Scientist: The target is a stress-response A/B barrel domain-containing protein from the unclassified Parcubacteria group: MIIHVALFKWRSEAAPATIEKLINDIRGLKNKIPQIVDIYVGENFSKWAKEYTHAVVVTTRSREDLDAYRAHSDHKPIADLCDSLEADSIGFDFES

The starting antibody Fv, numbered sequentially along each chain, is: VH: DVQLQESGPGLVKPSQSLSLTCTVTGYLITSGRGWNWIRQFPGNKLEWMGYIPRYGDTYYNPSLKSRISITRDTSKNQFFLQLNSVTTEDTATYYCAIRKKDFLYWGQGTLVTVSA VL: DIVLTQSPTIMSVSPGEKVTLTCSASSSPDLMFYYWYQQKPGSSPKVWIYSTSKLASGVPARFSGSGSGTSYSLTISSMEAEDAASYFCLQDYLYQTTFGGGTKLELK

Predicted structure:
Amino acid sequence: MIIHVALFKWRSEAAPATIEKLINDIRGLKNKIPQIVDIYVGENFSKWAKEYTHAVVVTTRSREDLDAYRAHSDHKPIADLCDSLEADSIGFDFES
Amino acid sequence: DVQLQESGPGLVKPSQSLSLTCTVTGYLITSGRGWNWIRQFPGNKLEWMGYIPRYGDTYYNPSLKSRISITRDTSKNQFFLQLNSVTTEDTATYYCAIRKKDFLYWGQGTLVTVSA
Amino acid sequence: DIVLTQSPTIMSVSPGEKVTLTCSASSSPDLMFYYWYQQKPGSSPKVWIYSTSKLASGVPARFSGSGSGTSYSLTISSMEAEDAASYFCLQDYLYQTTFGGGTKLELK
């Protein structure tokens, strides 16, 4: 099982409603990308996350399936929107 | 430290094509967000020319859309500008820029003069 | 389609005076981010203020930025000689960046 984690710090002017819509669109990828086993998206409630406010966790069966997820036509515009809205991000992939 | 350097001909004749290279050192362009070309005209007016996102299609300033091409070569850590059918109004200092986190990081700039 | 207007084109200010530079946007849709850049002759533009109000590294505390909607400003609490430069407002919107025409700030 491949575990893909992304943590986001948004640019300070990114509108909360825009971030909320983006987060919901990311959740919706479960129904559009068959390589996703599970997807979890949420807002941080811990004081230990510094300035990172949101996390995305995607699980796939293989590294090949993770690559297919990243290349998927429904994923690409969402990833580019994340890129335009983020001030910083941390990506972390591991096998479990 | 990220550094960007523009290179190419300083003089181009009208109706020909302008071609510039941006060489990036101290940072892999595959890690960056957005590869931009910007120019500054005599009189200091700045114009954004175009942008390559990480995944999507290249987006160009509508005023240039029929004449411009921006491409990249990640194996050389470079990206490129081509501007076709130039006129003397294209005389400007050309900058490349990449977005890293919150900022655009700008090159040193290269003056391109279009004259007969 | 968005136009950033900076006025006046040139501003002359005495040492110690408060300076306010303004930038007006023709519209301000969501996903828009605002910056101020400083440029001195012979140099490339340098980010001075980002995210409307955050000072870039090394910018003196006498500078501040503010704004909302279509109206944005850069303020210098007390003009100093080293502050004489051209100042550009910039906005980005998704895959497009727009610049204001600039204000040249001169020491009187």
């Amino acid at each position: 099982m491949i575990i893909h984690v992304a943590l986001f710090k948004w640019r300070s002017e990114a509108a909360p409603a825009t971030i909320e819509k983006l987060i919901n669109d990311i959740r919706g990828l479960k129904n559009k990308i068959p390589q996703i086993v599970d997807i979890y998206v949420g807002e941080n409630f811990s004081k230990w996350a510094k300035e990172y406010t949101h996390a995305v966790v995607v699980t796939t069966r293989s590294r090949e399936d993770l690559d297919a997820y990243r290349a998927h036509s429904d994923h690409k515009p969402i990833a580019d929107l994340c890129d335009s809205l983020e001030a910083d991000s941390i990506g972390f992939d591991f096998e479990s | 430290d990220v550094q960007l350097q523009e290179s190419g001909p300083g003089l181009v004749k009208p109706s020909q094509s302008l071609s510039l290279t941006c060489t990036v050192t101290g940072y892999l362009i595959t890690s960056g967000r957005g590869w931009n070309w910007i120019r500054q005209f005599p009189g200091n007016k700045l114009e954004w020319m175009g942008y390559i996102p990480r995944y999507g299609d290249t987006y160009y300033n509508p005023s240039l859309k029929s004449r411009i091409s921006i491409t990249r070569d990640t194996s050389k850590n470079q990206f490129f500008l081509q501007l076709n059918s130039v006129t003397t109004e294209d005389t400007a200092t050309y900058y490349c820029a990449i977005r890293k986190k919150d900022f655009l990081y700008w090159g040193q700039g290269t003056l391109v003069t279009v004259s007969a | 389609d968005i136009v950033l207007t900076q006025s006046p084109t040139i501003m002359s200010v005495s040492p110690g005076e408060k300076v306010t530079l303004t930038c007006s946007a023709s519209s301000s849709p969501d996903l828009m981010f605002y910056y101020w850049y400083q440029q001195k002759p012979g140099s490339s533009p340098k980010v001075w203020i980002y995210s409307t109000s955050k000072l870039a590294s090394g910018v003196p505390a006498r500078f501040s930025g503010s704004g909302s909607g279509t109206s944005y400003s850069l303020t210098i609490s007390s003009m100093e000689a080293e502050d004489a430069a051209s100042y550009f407002c910039l906005q980005d919107y998704l895959y497009q960046t727009t610049f204001g025409g600039g204000t040249k700030l001169e020491l009187k």

Where do they meet?

Colleague: At target residues R11 to T18 and a largely helical stretch from R70 to S89. Heavy R33, R54 and K101 form salt bridges with the target's acidic D83, E86 and D88. Light L31 and F33 cover target L85, while light Y35 and D92 engage target R11. All structures and binding effects here are predictions from scoring modelled interfaces, not measurements.

Scientist: How does the first round, light S51→I/Y95→H, fare?

Colleague: It scores below the start, which remains the incumbent. Light Y95 rests against target D80, and light S51 grazes target S12 and E13. The variant has no reliable pose, so the cause is uncertain.

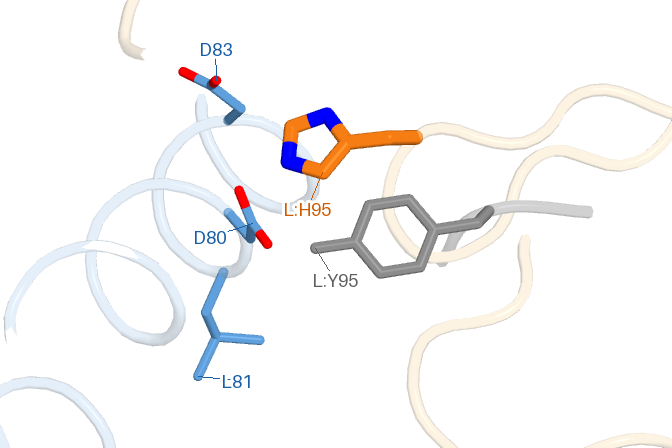
Light Y95→H, with the old side chain gray, the new one orange, and target D80, L81 and D83 blue. These views use one predicted model apiece and draw its polar contacts as dashes; some don't hold up in repeat predictions, and the text doesn't count them.

Scientist: And light Y34→I/Y35→V/S51→D/Y95→G?

Colleague: That underperforms in silico. Valine cannot make light Y35's hydrogen bond to target R11, and glycine has no ring to lay against target D80. Either could matter, but the variant's placement is unclear.

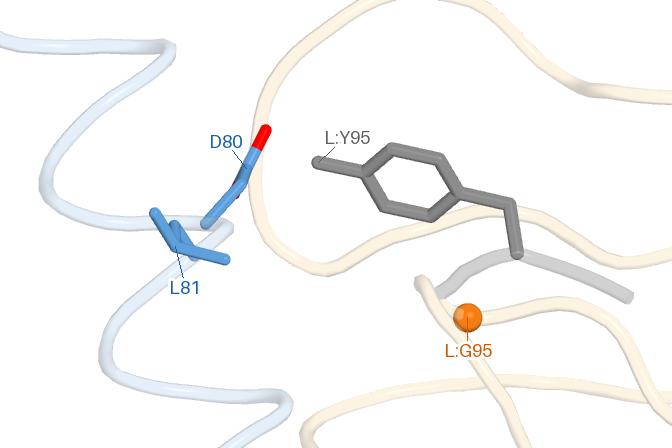
Light Y95→G, overlaid on the earlier pose, with target D80 and L81.

Scientist: What about heavy R33→K/R54→Y with light S51→E/T52→I?

Colleague: It scores below the incumbent, without a trustworthy pose. Plausibly, tyrosine forfeits heavy R54's salt bridge to target D83, while target E13 loses its hydrogen bond from light T52 and gains a repelling glutamate neighbour.

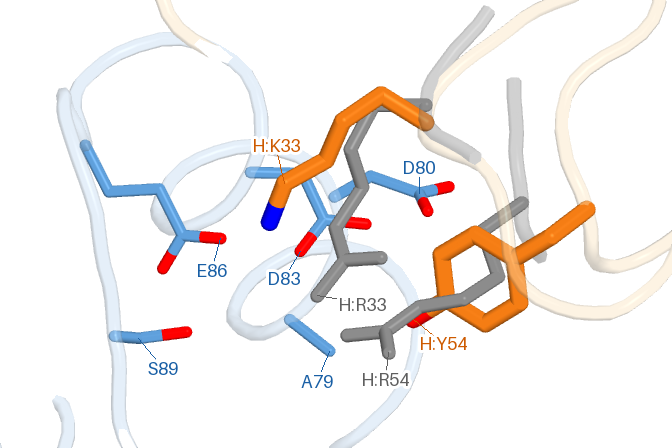
Heavy R33→K/R54→Y, overlaid on the earlier pose, with target D80, D83 and E86.

Scientist: Heavy G56→P/R99→F/D102→N with light S51→A?

Colleague: This underperforms, and its geometry is unresolved. Proline lacks a backbone NH, which may cost heavy G56's hydrogen bond to target D80. Phenylalanine cannot replace heavy R99's bonds to the backbone of target D83 and E86.

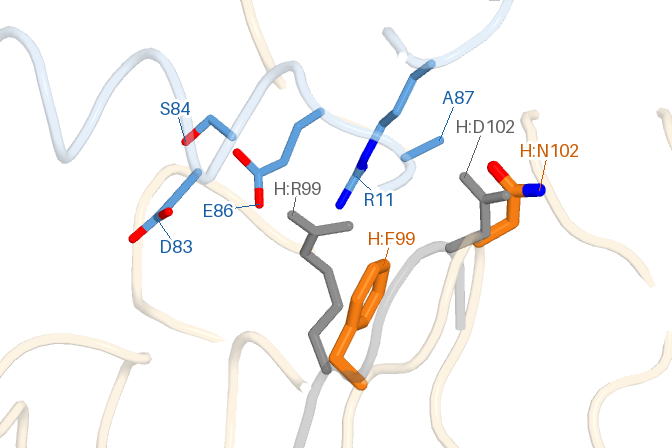
Heavy R99→F/D102→N with target R11, D83, E86 and A87.

Scientist: What comes of heavy D102→E with light L94→I?

Colleague: The modelled interface improves greatly, making this the incumbent. Both original residues only brush the target. The longer glutamate now lies against target R11 and A87, and isoleucine fits against target D80, L81 and S84. Closer packing seems to outweigh the contacts that heavy Y55, heavy G56 and light Y95 lose with target D80, though neither mutation is tested alone.

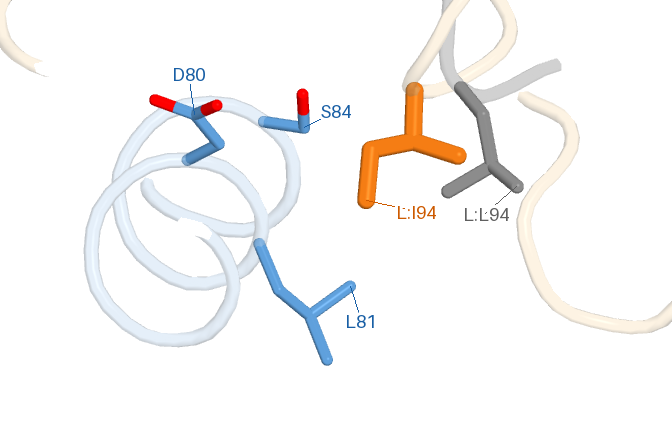
Light L94→I with target D80, L81 and S84.

Scientist: From there, heavy R33→Y/K101→I with light D30→E/L31→I?

Colleague: The modelled interface deteriorates. Tyrosine hydrogen-bonds to target E86, but these heavy positions lose their salt bridges to target D83, E86 and D88, probably a poor trade on an acidic surface. Light I31 also leaves target L81 and L85 for T18.

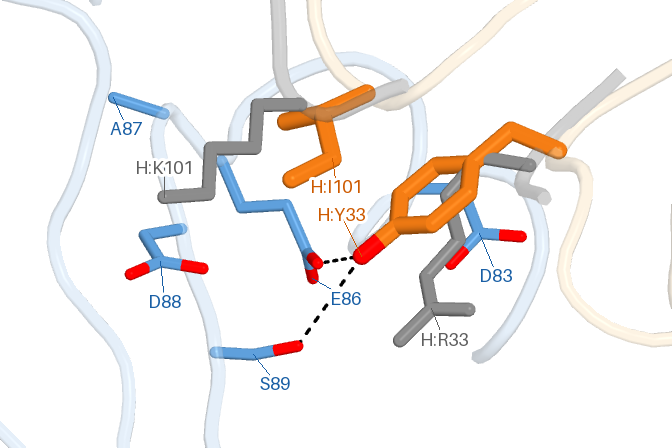
Heavy R33→Y/K101→I with target D83, E86, A87 and D88.

Scientist: And light D30→E/L31→N?

Colleague: It scores above the incumbent and replaces it. Light E30 reaches target A15, where aspartate only skimmed T18. Light N31 gives up leucine's contact with target L81, keeps L85, and hydrogen-bonds to T18 and the A15 backbone. An amide can both donate and accept hydrogen bonds, which may suit this partly polar edge.

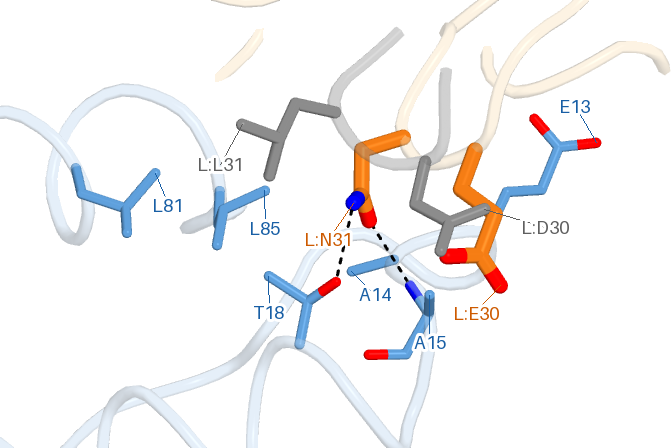
Light D30→E/L31→N with target A15, T18, L81 and L85.

Scientist: What does heavy S31→F/P53→S do?

Colleague: It underperforms in silico. Neither new residue holds a target contact, and proline's faint touch on target D80 disappears. Heavy D57 now sits near that aspartate, so repulsion may contribute.

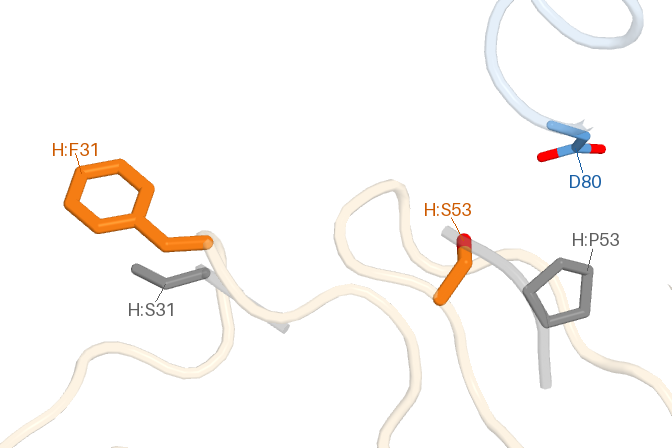
Heavy S31→F/P53→S with target D80.

Scientist: Heavy P53→S with light Y34→F?

Colleague: That scores far below the incumbent and cannot be placed reliably. Heavy P53 only grazes target D80 and light Y34 has no lasting contact, so the contacts don't explain it.

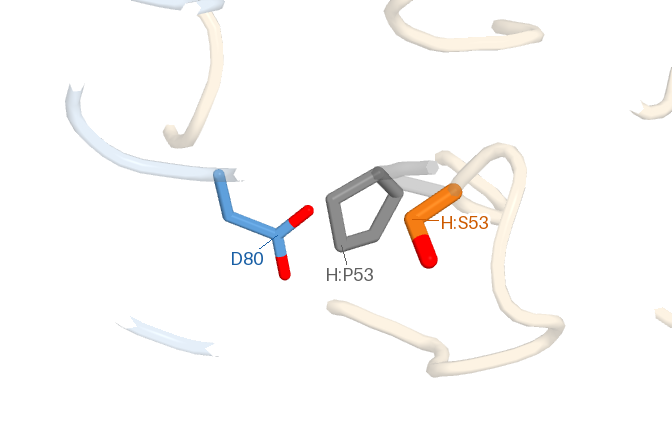
Heavy P53→S, overlaid on the earlier pose, with target D80.

Scientist: And heavy F103→L with light Y34→F?

Colleague: It underperforms by a wide margin, again with no dependable pose. Neither original residue steadily touches the target, so they may instead support the binder's loops.

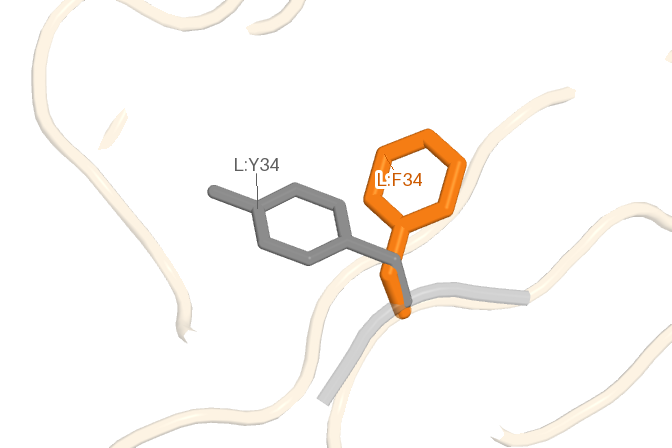
Light Y34→F, overlaid on the earlier pose, with no target residue close enough to draw.

Scientist: How about heavy D57→S with light Y34→F?

Colleague: The modelled interface deteriorates sharply. Neither position holds a target contact before or after, yet the pose shifts and heavy R99 loses its bonds to the target backbone. Light Y34→F is common to these three steep drops, suggesting that the hydroxyl matters indirectly, although it is never changed alone.

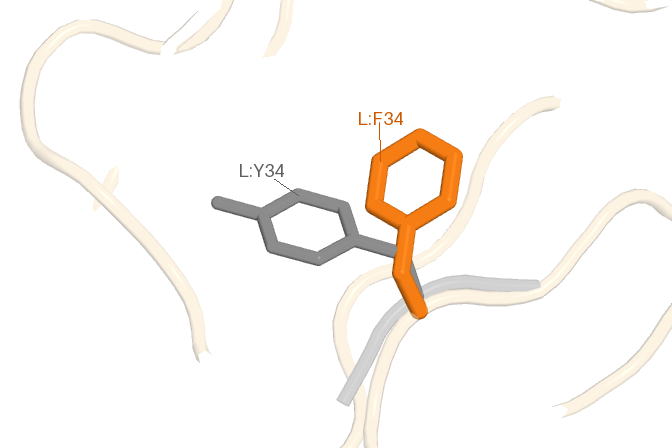
Light Y34→F, with the old binder overlaid on the new pose and no target residue close enough to draw.

Scientist: Heavy P53→S/K101→G?

Colleague: This round scores below the incumbent. Glycine removes the lysine's packing and salt bridge with target D88. Heavy R33 picks up that aspartate and heavy R54 pairs with target E86, apparently without making up the difference.

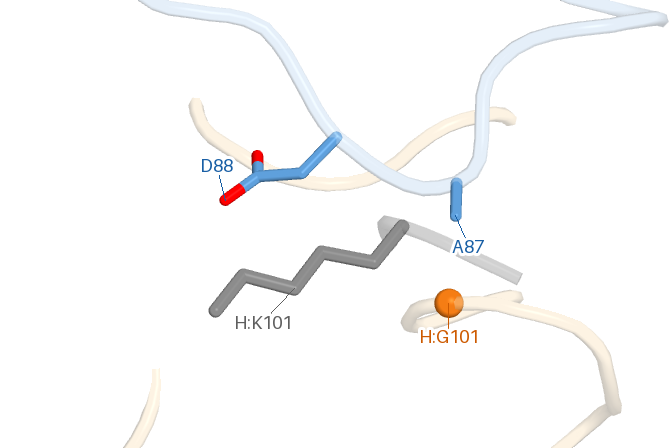
Heavy K101→G with target A87 and D88.

Scientist: What happens with heavy Y55→G and light S51→T?

Colleague: The modelled interface deteriorates. Glycine's backbone bonds to target D80 and threonine sits more snugly against target E13, but the tyrosine ring no longer covers target H75 and A79. That lost surface may outweigh the gains.

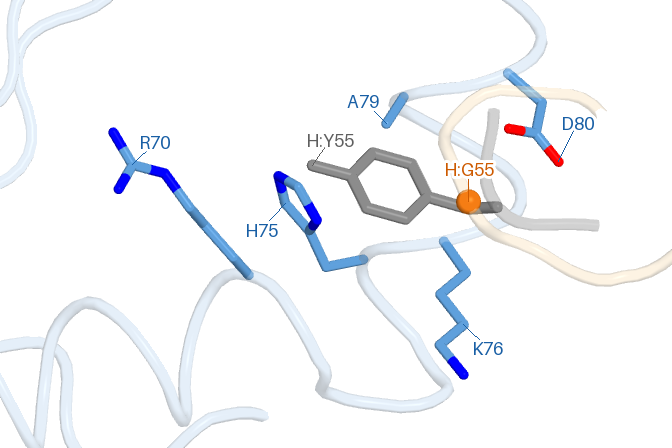
Heavy Y55→G with target H75, A79 and D80.

Scientist: And heavy R33→K with light D92→S?

Colleague: It scores about level, so the incumbent stays. Lysine preserves the salt bridges to target D83 and E86, suggesting that either positive side chain serves. Serine drops light D92's bridge to target R11 with no evident net cost in this pairing.

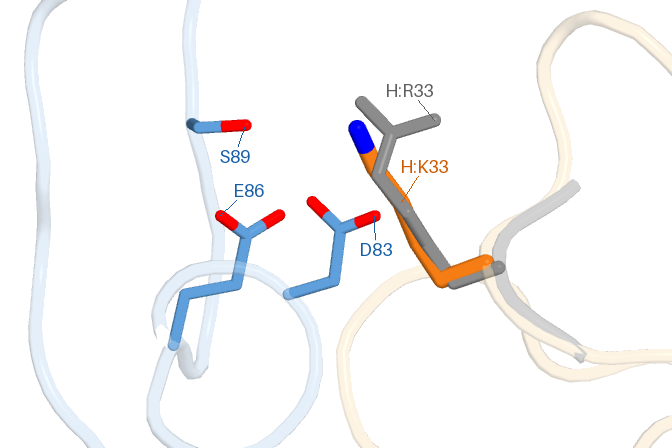
Heavy R33→K with target D83, E86 and S89.

Scientist: Heavy P53→A/R99→I?

Colleague: The pair underperforms in silico. Alanine grazes target D80 much as proline does. Isoleucine removes a positive charge beside target R11, but also the bonds to the target's D83 and E86 backbone. Heavy R33 partly takes over, inheriting the like-charge contact and losing its bridge to target D83, while heavy K101 loses its bridge to target D88.

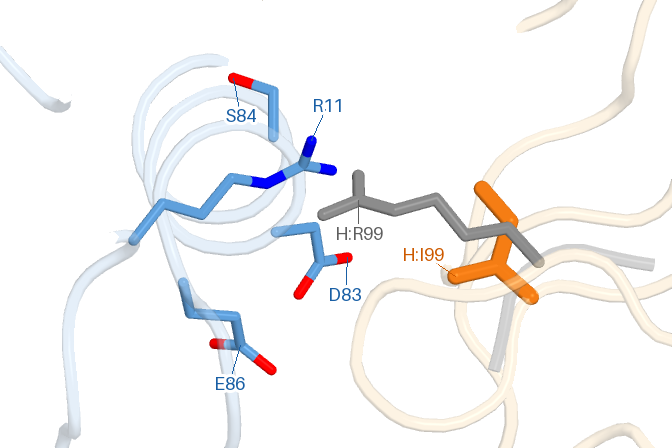
Heavy R99→I with target R11, D83, S84 and E86.

Scientist: What about heavy R54→H/R99→Q?

Colleague: It scores far below the incumbent. Histidine loses the salt bridge to target D83, and glutamine only skims target R11 and D83, without arginine's backbone bonds. Removing two positive charges beside this acidic patch is a likely cause.

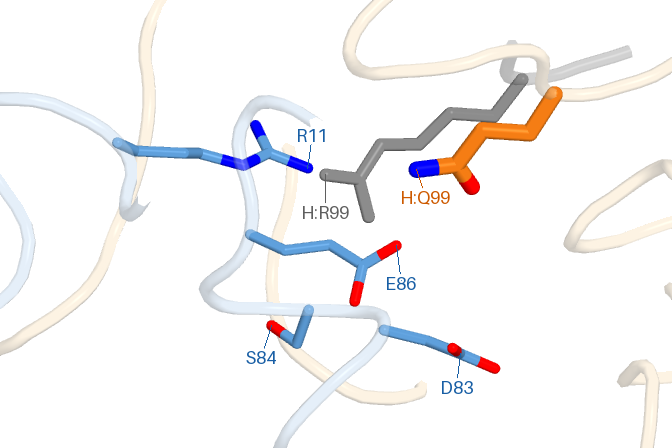
Heavy R99→Q with target R11, D83, S84 and E86.

Scientist: And heavy T30→I/P53→S/D57→S with light T97→S?

Colleague: It outperforms the incumbent in silico and takes its place. Heavy S53 and S57 both hydrogen-bond to target D80, which proline merely brushed and aspartate did not engage. Light I94 also gains contact with target L85. Neither heavy serine shows that bond in earlier rounds, so they may work as a pair, offering hydroxyls while removing a nearby negative charge. Heavy I30 and light S97 make no steady target contact, but could contribute indirectly.

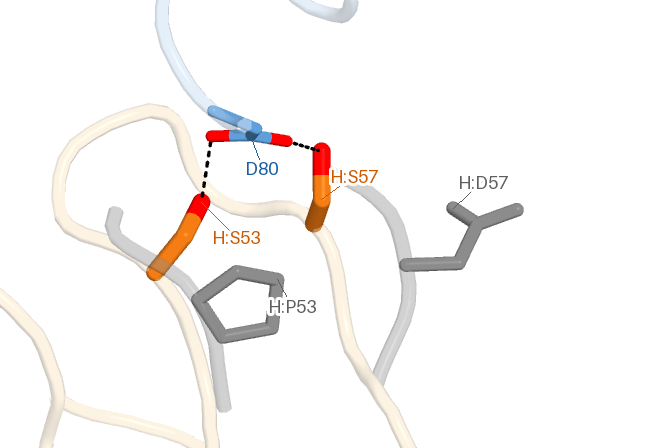
Heavy P53→S/D57→S with target D80.

Scientist: Which design is best overall?

Colleague: That one, which scores far above the start. It carries heavy T30→I/P53→S/D57→S/D102→E and light D30→E/L31→N/L94→I/T97→S: VH: DVQLQESGPGLVKPSQSLSLTCTVTGYLIISGRGWNWIRQFPGNKLEWMGYISRYGSTYYNPSLKSRISITRDTSKNQFFLQLNSVTTEDTATYYCAIRKKEFLYWGQGTLVTVSA VL: DIVLTQSPTIMSVSPGEKVTLTCSASSSPENMFYYWYQQKPGSSPKVWIYSTSKLASGVPARFSGSGSGTSYSLTISSMEAEDAASYFCLQDYIYQSTFGGGTKLELK

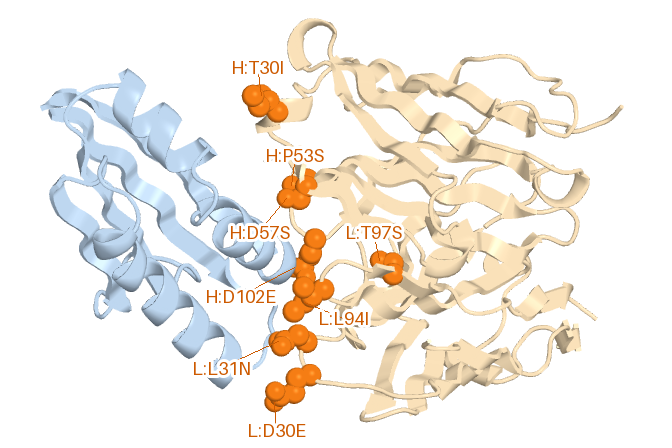
The final complex, with the target pale blue, the binder pale orange, and side chains that differ from the start as orange spheres.

Scientist: So what does this target want from a binder?

Colleague: The predictions favor positive side chains facing target D83, E86 and D88: arginine or lysine at heavy 33, plus heavy R54 and K101, with heavy R99 bonding to the target backbone. Target D80 appears to suit small hydroxyls at heavy 53 and 57 together. Packing comes from heavy Y55 and E102 and light E30, F33 and I94, while light N31, Y35 and T52 supply hydrogen bonds along target R11 to T18.

They disfavor neutralizing those heavy-chain charges, stripping the ring from heavy Y55, or replacing light Y34, even though it has no steady target contact. Every round combines mutations, so each preference for a single position remains an inference.